# An antibody Fv against the EIIB domain of a lactose transporter

The surface covered by this antibody Fv centres on a glycine-rich loop, flanked by helices that offer nonpolar side chains and an arginine. It belongs to the PTS EIIB type-3 domain of the lactose-specific EIICB component from Staphylococcus aureus. All structures and effects on binding described here are computed, not measured, and may be mistaken.

Target sequence: QTNVLVLCAGGGTSGLLANALNKAAEEYHVPVKAAAGGYGAHMDIMKEYQLIILAPQVASNYEDIKQDTDRLGIKLAKTQGAEYIKLTRDGQAALDFVQQQFEN

Starting design: VH: QVQLVQSGAEVKKPGASVKVSCKASGYTFTSHAIHWVRQAPGQGLEWVGWINPYSGQTFYAQKFRGRVTMTRDTSISTAYMELSRLRSDDTAVYYCARGATGDDYYYDGLAPWGRGTLVTVSS VL: QAVLTQPPSVSGAPGQRVTISCTGSSSNEGIGENVHWYQQLPGTAPKLLIYESDKRPSGVPDRFSGSKSGTSASLAITGLQAEDEADYYCQSLDILEDAHVFGGGTQLTVL

In silico complex, binder last:
């Protein structure tokens, strides 16, 4: 099972993508489970996840968190605004995005 | 059980500041945002902003920028909202509410809410 | 800036069905897919009534239901009762700003 953590600044947008992923994973029987949190919530639980996705509001933190994700072998992705909106609205696109992070 | 307990009612004069507290219990304080929402008498709900208690990061609605400051003390699981240069139209009940994002069942909703703090601004 | 528009008031007789609409403005690129509804009884704090557009928390009667299509969401109350007399607010998220938006509220009167 692929555990995914979506991080936003704290207002709640990470929940939108996590929900889209979980709904699509159930519908298509894909072994993906997503959780959401505000930036900072990841510090105690990172090793439980294979992928962390940064919402646009926290994409600038990419280089800071990359030190930890590289050390722990966790994939890290950041998103752009229009891309993020699409992913929150299209669960199949969201699952494809997740899969792409593991193809390289 | 999750609770948010707010400080008591305040009476202030125009030009003063007020600081309202919101003490959280029953969950990991730093894992959820705290939102502030106000309601003037006979009016609707107006979102003021949120604070991420882990990082201290804040975001304020444009109407309040420059007059509101949100802070927290993680050692006592308490969030604060301070509003400065008070005007009579700042008279309202000020609510804190917990953001549901994170490891919670409710993605991006607000639950629970504090009972509210009445701030009255009068000369 | 995102705006959610609700009718200022609705009314119905006991036992009837009423709906309350919540419509997102076209000025926002990214209003969130989830719409939440809050019930505020007189003199009390708001209470989460419907989350994620169509789900009920434990303790909310099944005569309350929600739906969403595009930028428009709806709260339906069937079997209207006197205790349903309250103000109802929708709430969603500005995706890019990570900011919350409330509708203006709807006063429900039971006649």

Binder residues carry H: for the heavy chain or L: for the light chain, and target residues have no prefix. Numbering is sequential along each chain and follows no antibody convention.

In the starting model, L:D98 of CDR-L3 hydrogen-bonds to the loop backbone from A9 through T13. Nearby, L:L93, L:I95 and L:L96 cover a patch that includes T13, L16, Y84 and I85, while L:E33 forms a salt bridge with R89. From CDR-H2, H:W50 rests against A9 and G10, H:N52 bonds to the backbone of A9 and Y39, and H:Y54 lies over G40 and M43.

## 1. H:Q57N/H:T101S

Against the starting design, H:Q57N/H:T101S is predicted to leave binding about the same. The shortened CDR-H2 amide grazes A41 instead of A9, and neither threonine nor serine at H:101 in CDR-H3 keeps hold of the target. The pose shifts, bringing H:F59 against G11 and H:Y105 against G10, but with no net benefit. The starting sequence remains the working design.

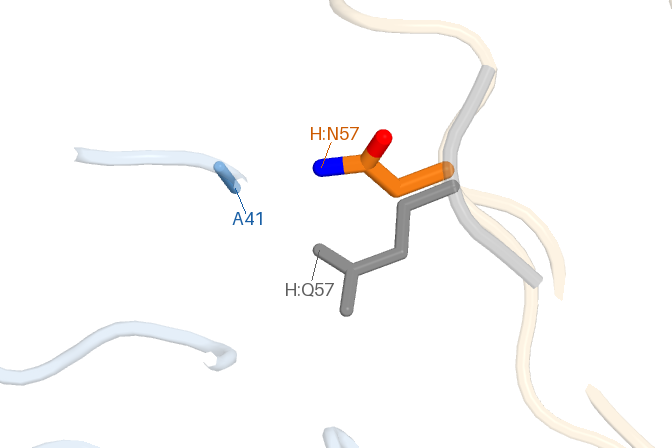
H:Q57N beside A41, with the old binder laid onto the new pose, the old side chain in gray, the new one in orange and the target residue in blue. In every panel, a dashed line is a polar contact in that particular model; only those that persist from model to model count as bonds in the text.

## 2. L:E33K

Under L:E33K, predicted binding to the target is worse. The CDR-L1 glutamate lies against R89 and pairs with its charge, whereas lysine would bring like charges together. Repulsion is a plausible cause, although the variant cannot be placed reliably enough to show it. The change is dropped.

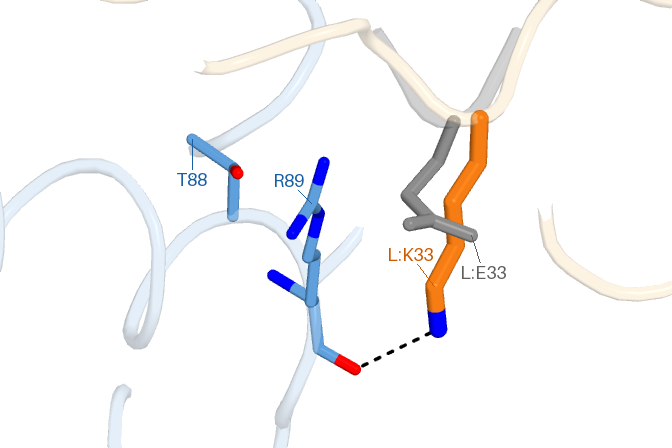
L:E33K with target residues T88 and R89.

## 3. L:L93A/L:D98E

Carrying L:L93A/L:D98E, the binder is essentially unchanged in modelled binding relative to the working design. Alanine gives up the leucine's contacts with G12, T13 and L16, while glutamate retains most of the aspartate's bonds to the loop. The pose moves, and L:I95 leaves Y84 and I85 as H:Y106 meets T13 and L16. These CDR-L3 changes might each be neutral or might offset one another, and the pair is not kept.

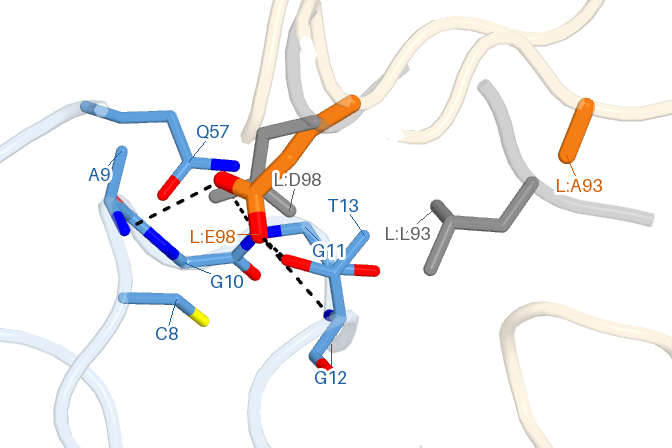
L:L93A/L:D98E with target residues C8 through T13 and Q57.

## 4. H:D108T/L:E33M

For H:D108T/L:E33M, the model expects binding to hold. Methionine still lies along R89 but cannot form the salt bridge, and threonine in CDR-H3 loses the aspartate's contact with G12. In the shifted pose, H:W50 and H:Q57 gain hydrogen bonds to the target backbone, which may compensate. Removing the charge at L:33 thus seems more tolerable than reversing it, at least in this pairing. The working design stands.

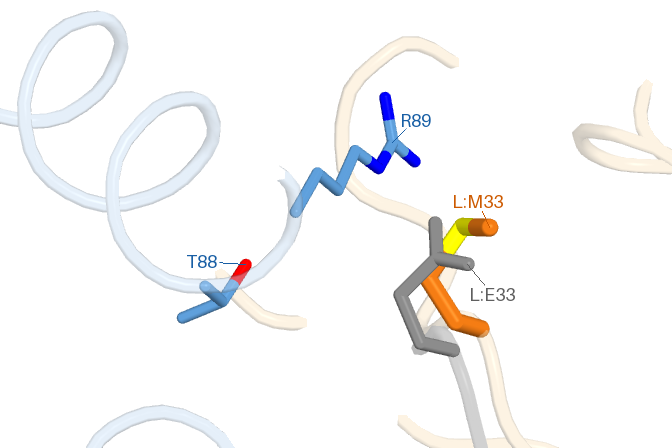
L:E33M with target residues T88 and R89.

## 5. H:I34M

Against the working design, H:I34M is predicted to make a slightly better binder. Neither side chain at this CDR-H1 position has a lasting contact with the target, and L:D98 actually loses its contact with C8 and its bond to G10. The contacts do not explain the small gain. H:I34M enters the working design.

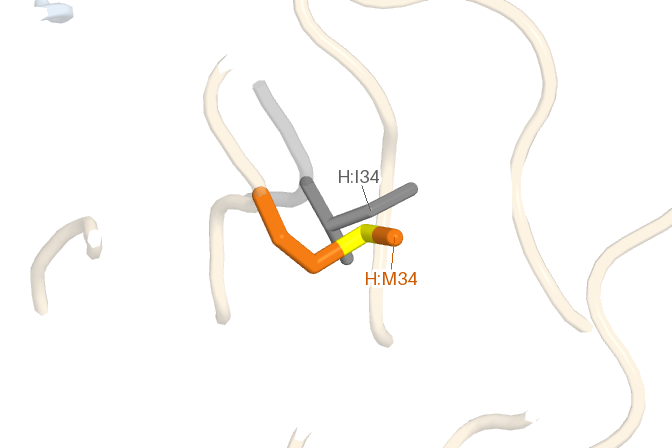
H:I34M, with no target residue near enough to be drawn.

## 6. L:E52N

Under L:E52N, computed binding is largely unaffected. Acid and amide alike only brush N19 from CDR-L2, which suggests that the charge matters little here. Added contacts elsewhere, including a backbone hydrogen bond between H:G102 and A36, bring no clear advantage. Glutamate stays.

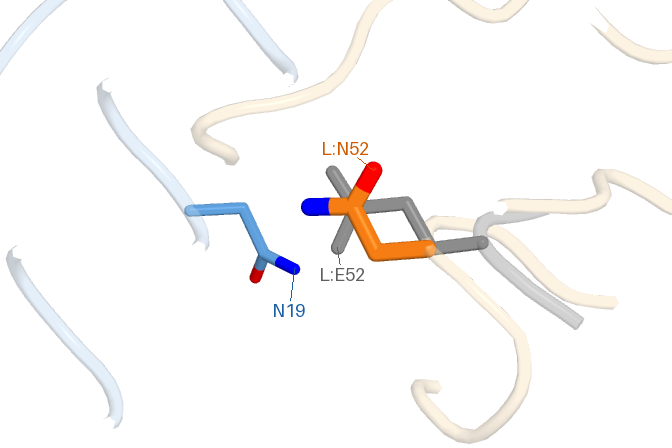
L:E52N beside target residue N19.

## 7. H:Q57F

Carrying H:Q57F, the binder is predicted to bind less well than the working design. Glutamine only skims the target, whereas the phenyl ring settles against G10, G38, Y39 and A41. The pose shifts, however: H:A33 leaves G10, H:W50 leaves A9, and H:N52 loses its bond to the A9 backbone. The ring appears to gain its contacts at the expense of a better arrangement of its neighbours, and it is not retained.

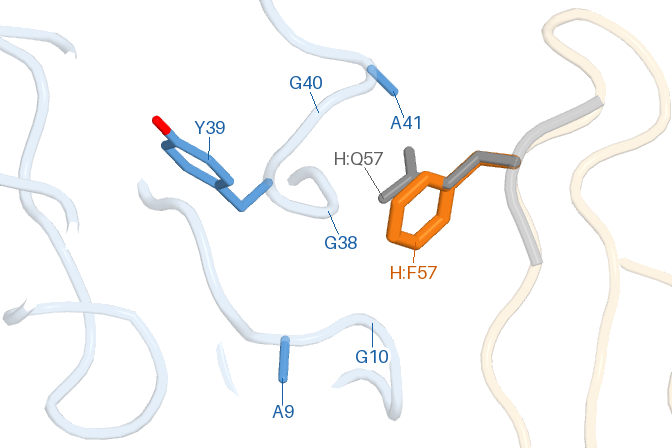
H:Q57F with A9, G10 and G38 through A41, the old binder laid onto the new pose.

## 8. H:S31K/L:L93I

For H:S31K/L:L93I, the model expects binding to rise. In the working design, L:L93 contacts only T13. Isoleucine, branched nearer the backbone, also reaches G12 and L16, and the backbone of L:I95 gains a hydrogen bond to T13. In CDR-H1, lysine trades serine's glancing contact with A41 for one with D44, whose opposite charge may attract it. A closer CDR-L3 fit is an appealing explanation, but neither change is tested alone. Both are carried forward.

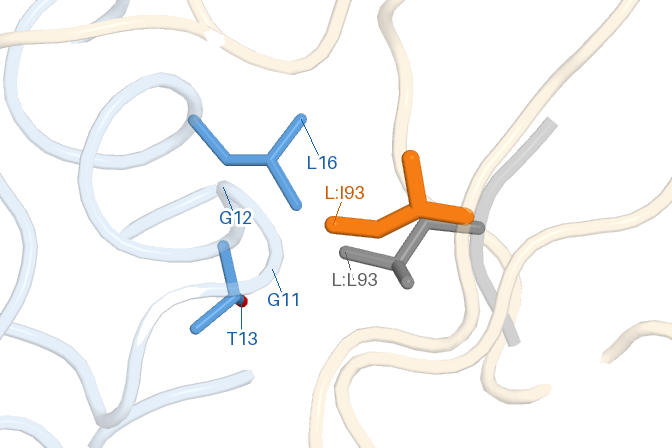
L:L93I with target residues G11, G12, T13 and L16.

## 9. L:I31V

Against the working design, L:I31V is predicted to give a poorer binder. This CDR-L1 residue bonds to R89 through its backbone, and valine preserves that bond. Elsewhere, L:N34 loses its hydrogen bond to N19 and L:I95 parts from I85, although H:Y107 comes against N19. The missing methyl group may help support the light-chain loops, so the effect is probably indirect. Isoleucine stays.

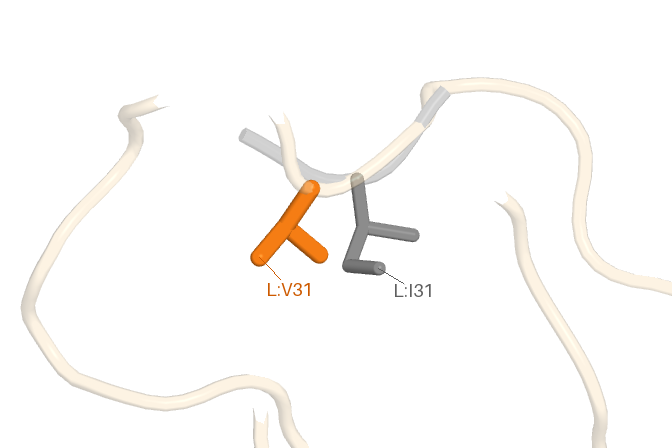
L:I31V, with no target residue close enough to appear.

## 10. L:L96Y

Under L:L96Y, expected binding is about the same. Tyrosine covers G81 and I85 as leucine does, while T13 exchanges a hydrogen bond with L:I95 for one with L:D98. This part of CDR-L3 seems to have room for a ring without profiting from it. The working design keeps leucine.

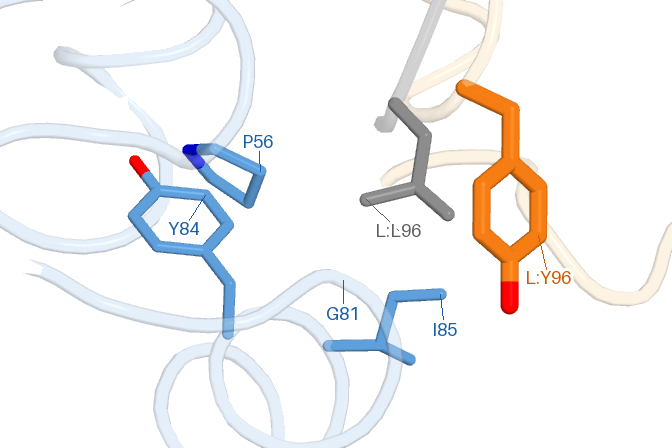
L:L96Y with target residues P56, G81, Y84 and I85.

## 11. H:Y54N

Carrying H:Y54N, the binder is roughly level with the working design in predicted binding. Asparagine abandons the ring's contacts with G40 and M43, and H:N52 loses its bonds to A9 and Y39. In the altered pose, H:W50 bonds to the backbone of G10 and H:Q57 to that of Y39, so CDR-H2 may have found a comparable grip. The change is not adopted.

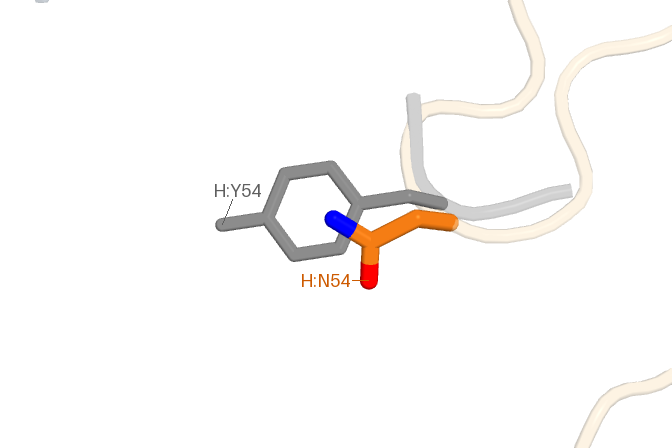
H:Y54N, with the old binder laid onto the new pose and no target residue in range.

## 12. H:A33N/H:Q57Y

For H:A33N/H:Q57Y, the model expects binding to fall sharply. The small CDR-H1 alanine fits against G10, which asparagine only grazes, and tyrosine makes just fleeting contact with A9 and Y39. The pose shifts, H:W50 leaves G11, and H:N52 loses its backbone bonds, though H:D104 gains a bond to H42.

H:Y54N sheds the same H:N52 bonds without penalty, so their loss alone is an insufficient explanation. Crowding beside the loop would fit both this result and H:Q57F, but the share of each change is unknown. Both are dropped.

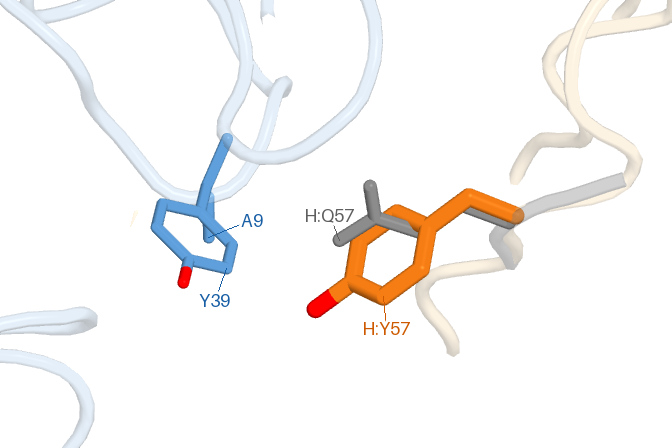
H:Q57Y with A9 and Y39, the old binder laid onto the new pose.

## 13. L:D98E

Against the working design, L:D98E is predicted to make a far better binder. Aspartate bonds to the backbone from G10 through T13 and to target Q57. Glutamate, longer by a methylene, bonds to the backbone of A9, G11, G12 and T13, and adds close contact with C8 and Q57 while giving up the hydrogen bond to the latter.

Backbone NH groups in glycine-rich loops often cradle anions, and the longer reach may seat the carboxylate better. The same change brings no gain in variant 3, perhaps because L:L93A removes adjacent support, although the heavy chain also differs there. L:D98E joins the working design.

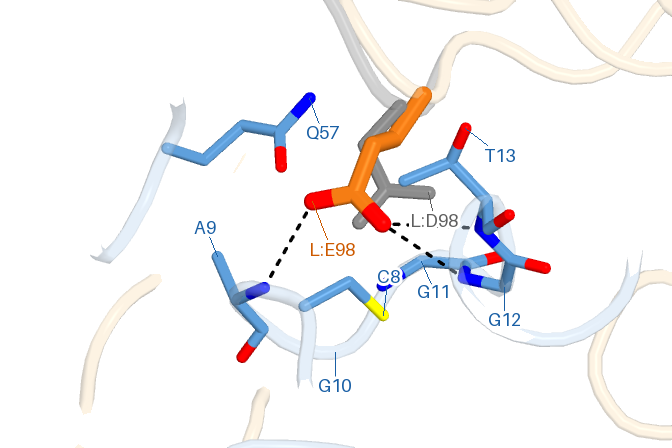
L:D98E with target residues C8 through T13 and Q57.

## 14. H:W50V/L:K55L

Under H:W50V/L:K55L, predicted binding is far worse. The flat indole spans A9, G10 and G11, whereas valine makes no lasting contact. As the pose shifts, H:N52 loses its backbone bonds and H:F59 moves against G10 and G11. In CDR-L2, leucine loses only the lysine's faint touch on N19. Removal of the tryptophan is the likelier cause, but the pair does not isolate it. Neither change is kept.

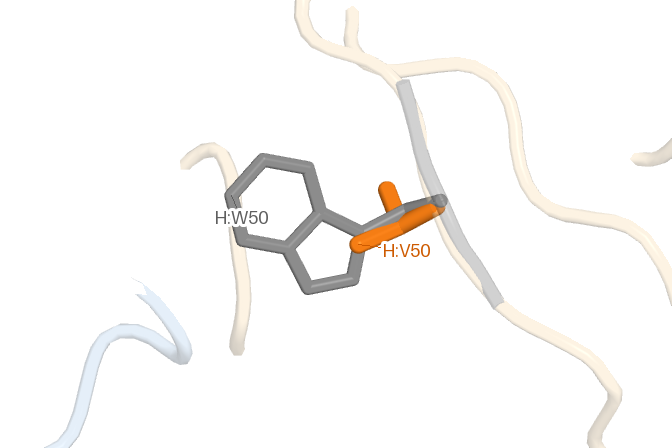
H:W50V, with the old binder laid onto the new pose and no target residue near enough to show.

## What the target wants from a binder

The best design carries H:S31K/H:I34M/L:L93I/L:D98E. It is predicted to bind far better than the starting design, and its interface is modelled with confidence.

Final design: VH: QVQLVQSGAEVKKPGASVKVSCKASGYTFTKHAMHWVRQAPGQGLEWVGWINPYSGQTFYAQKFRGRVTMTRDTSISTAYMELSRLRSDDTAVYYCARGATGDDYYYDGLAPWGRGTLVTVSS VL: QAVLTQPPSVSGAPGQRVTISCTGSSSNEGIGENVHWYQQLPGTAPKLLIYESDKRPSGVPDRFSGSKSGTSASLAITGLQAEDEADYYCQSIDILEEAHVFGGGTQLTVL

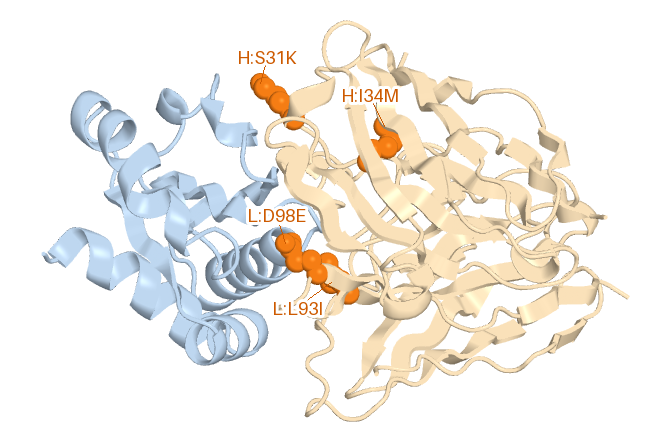
The whole final complex, with the target in pale blue, the binder in pale orange and the side chains that differ from the start as orange spheres.

The predictions favor a carboxylate held against the backbone of the A9 to T13 loop, best supplied by glutamate at L:98 in a design with isoleucine at L:93. Around it, they favor nonpolar side chains at L:93, L:95 and L:96 to cover T13, L16, Y84 and I85, and the broad face of tryptophan at H:50 against the loop. CDR-H3 extends the final interface through H:Y105 and H:Y107, though neither is varied. Methionine at H:34 helps slightly, and lysine at H:31 is part of a favorable pair.

There is apparent latitude at L:52, L:96 and H:54. The predictions argue against a positive charge at L:33 facing R89, a smaller side chain at L:31 and an aromatic ring at H:57. On the less certain evidence of paired changes, they also favor keeping H:33 small and H:50 large.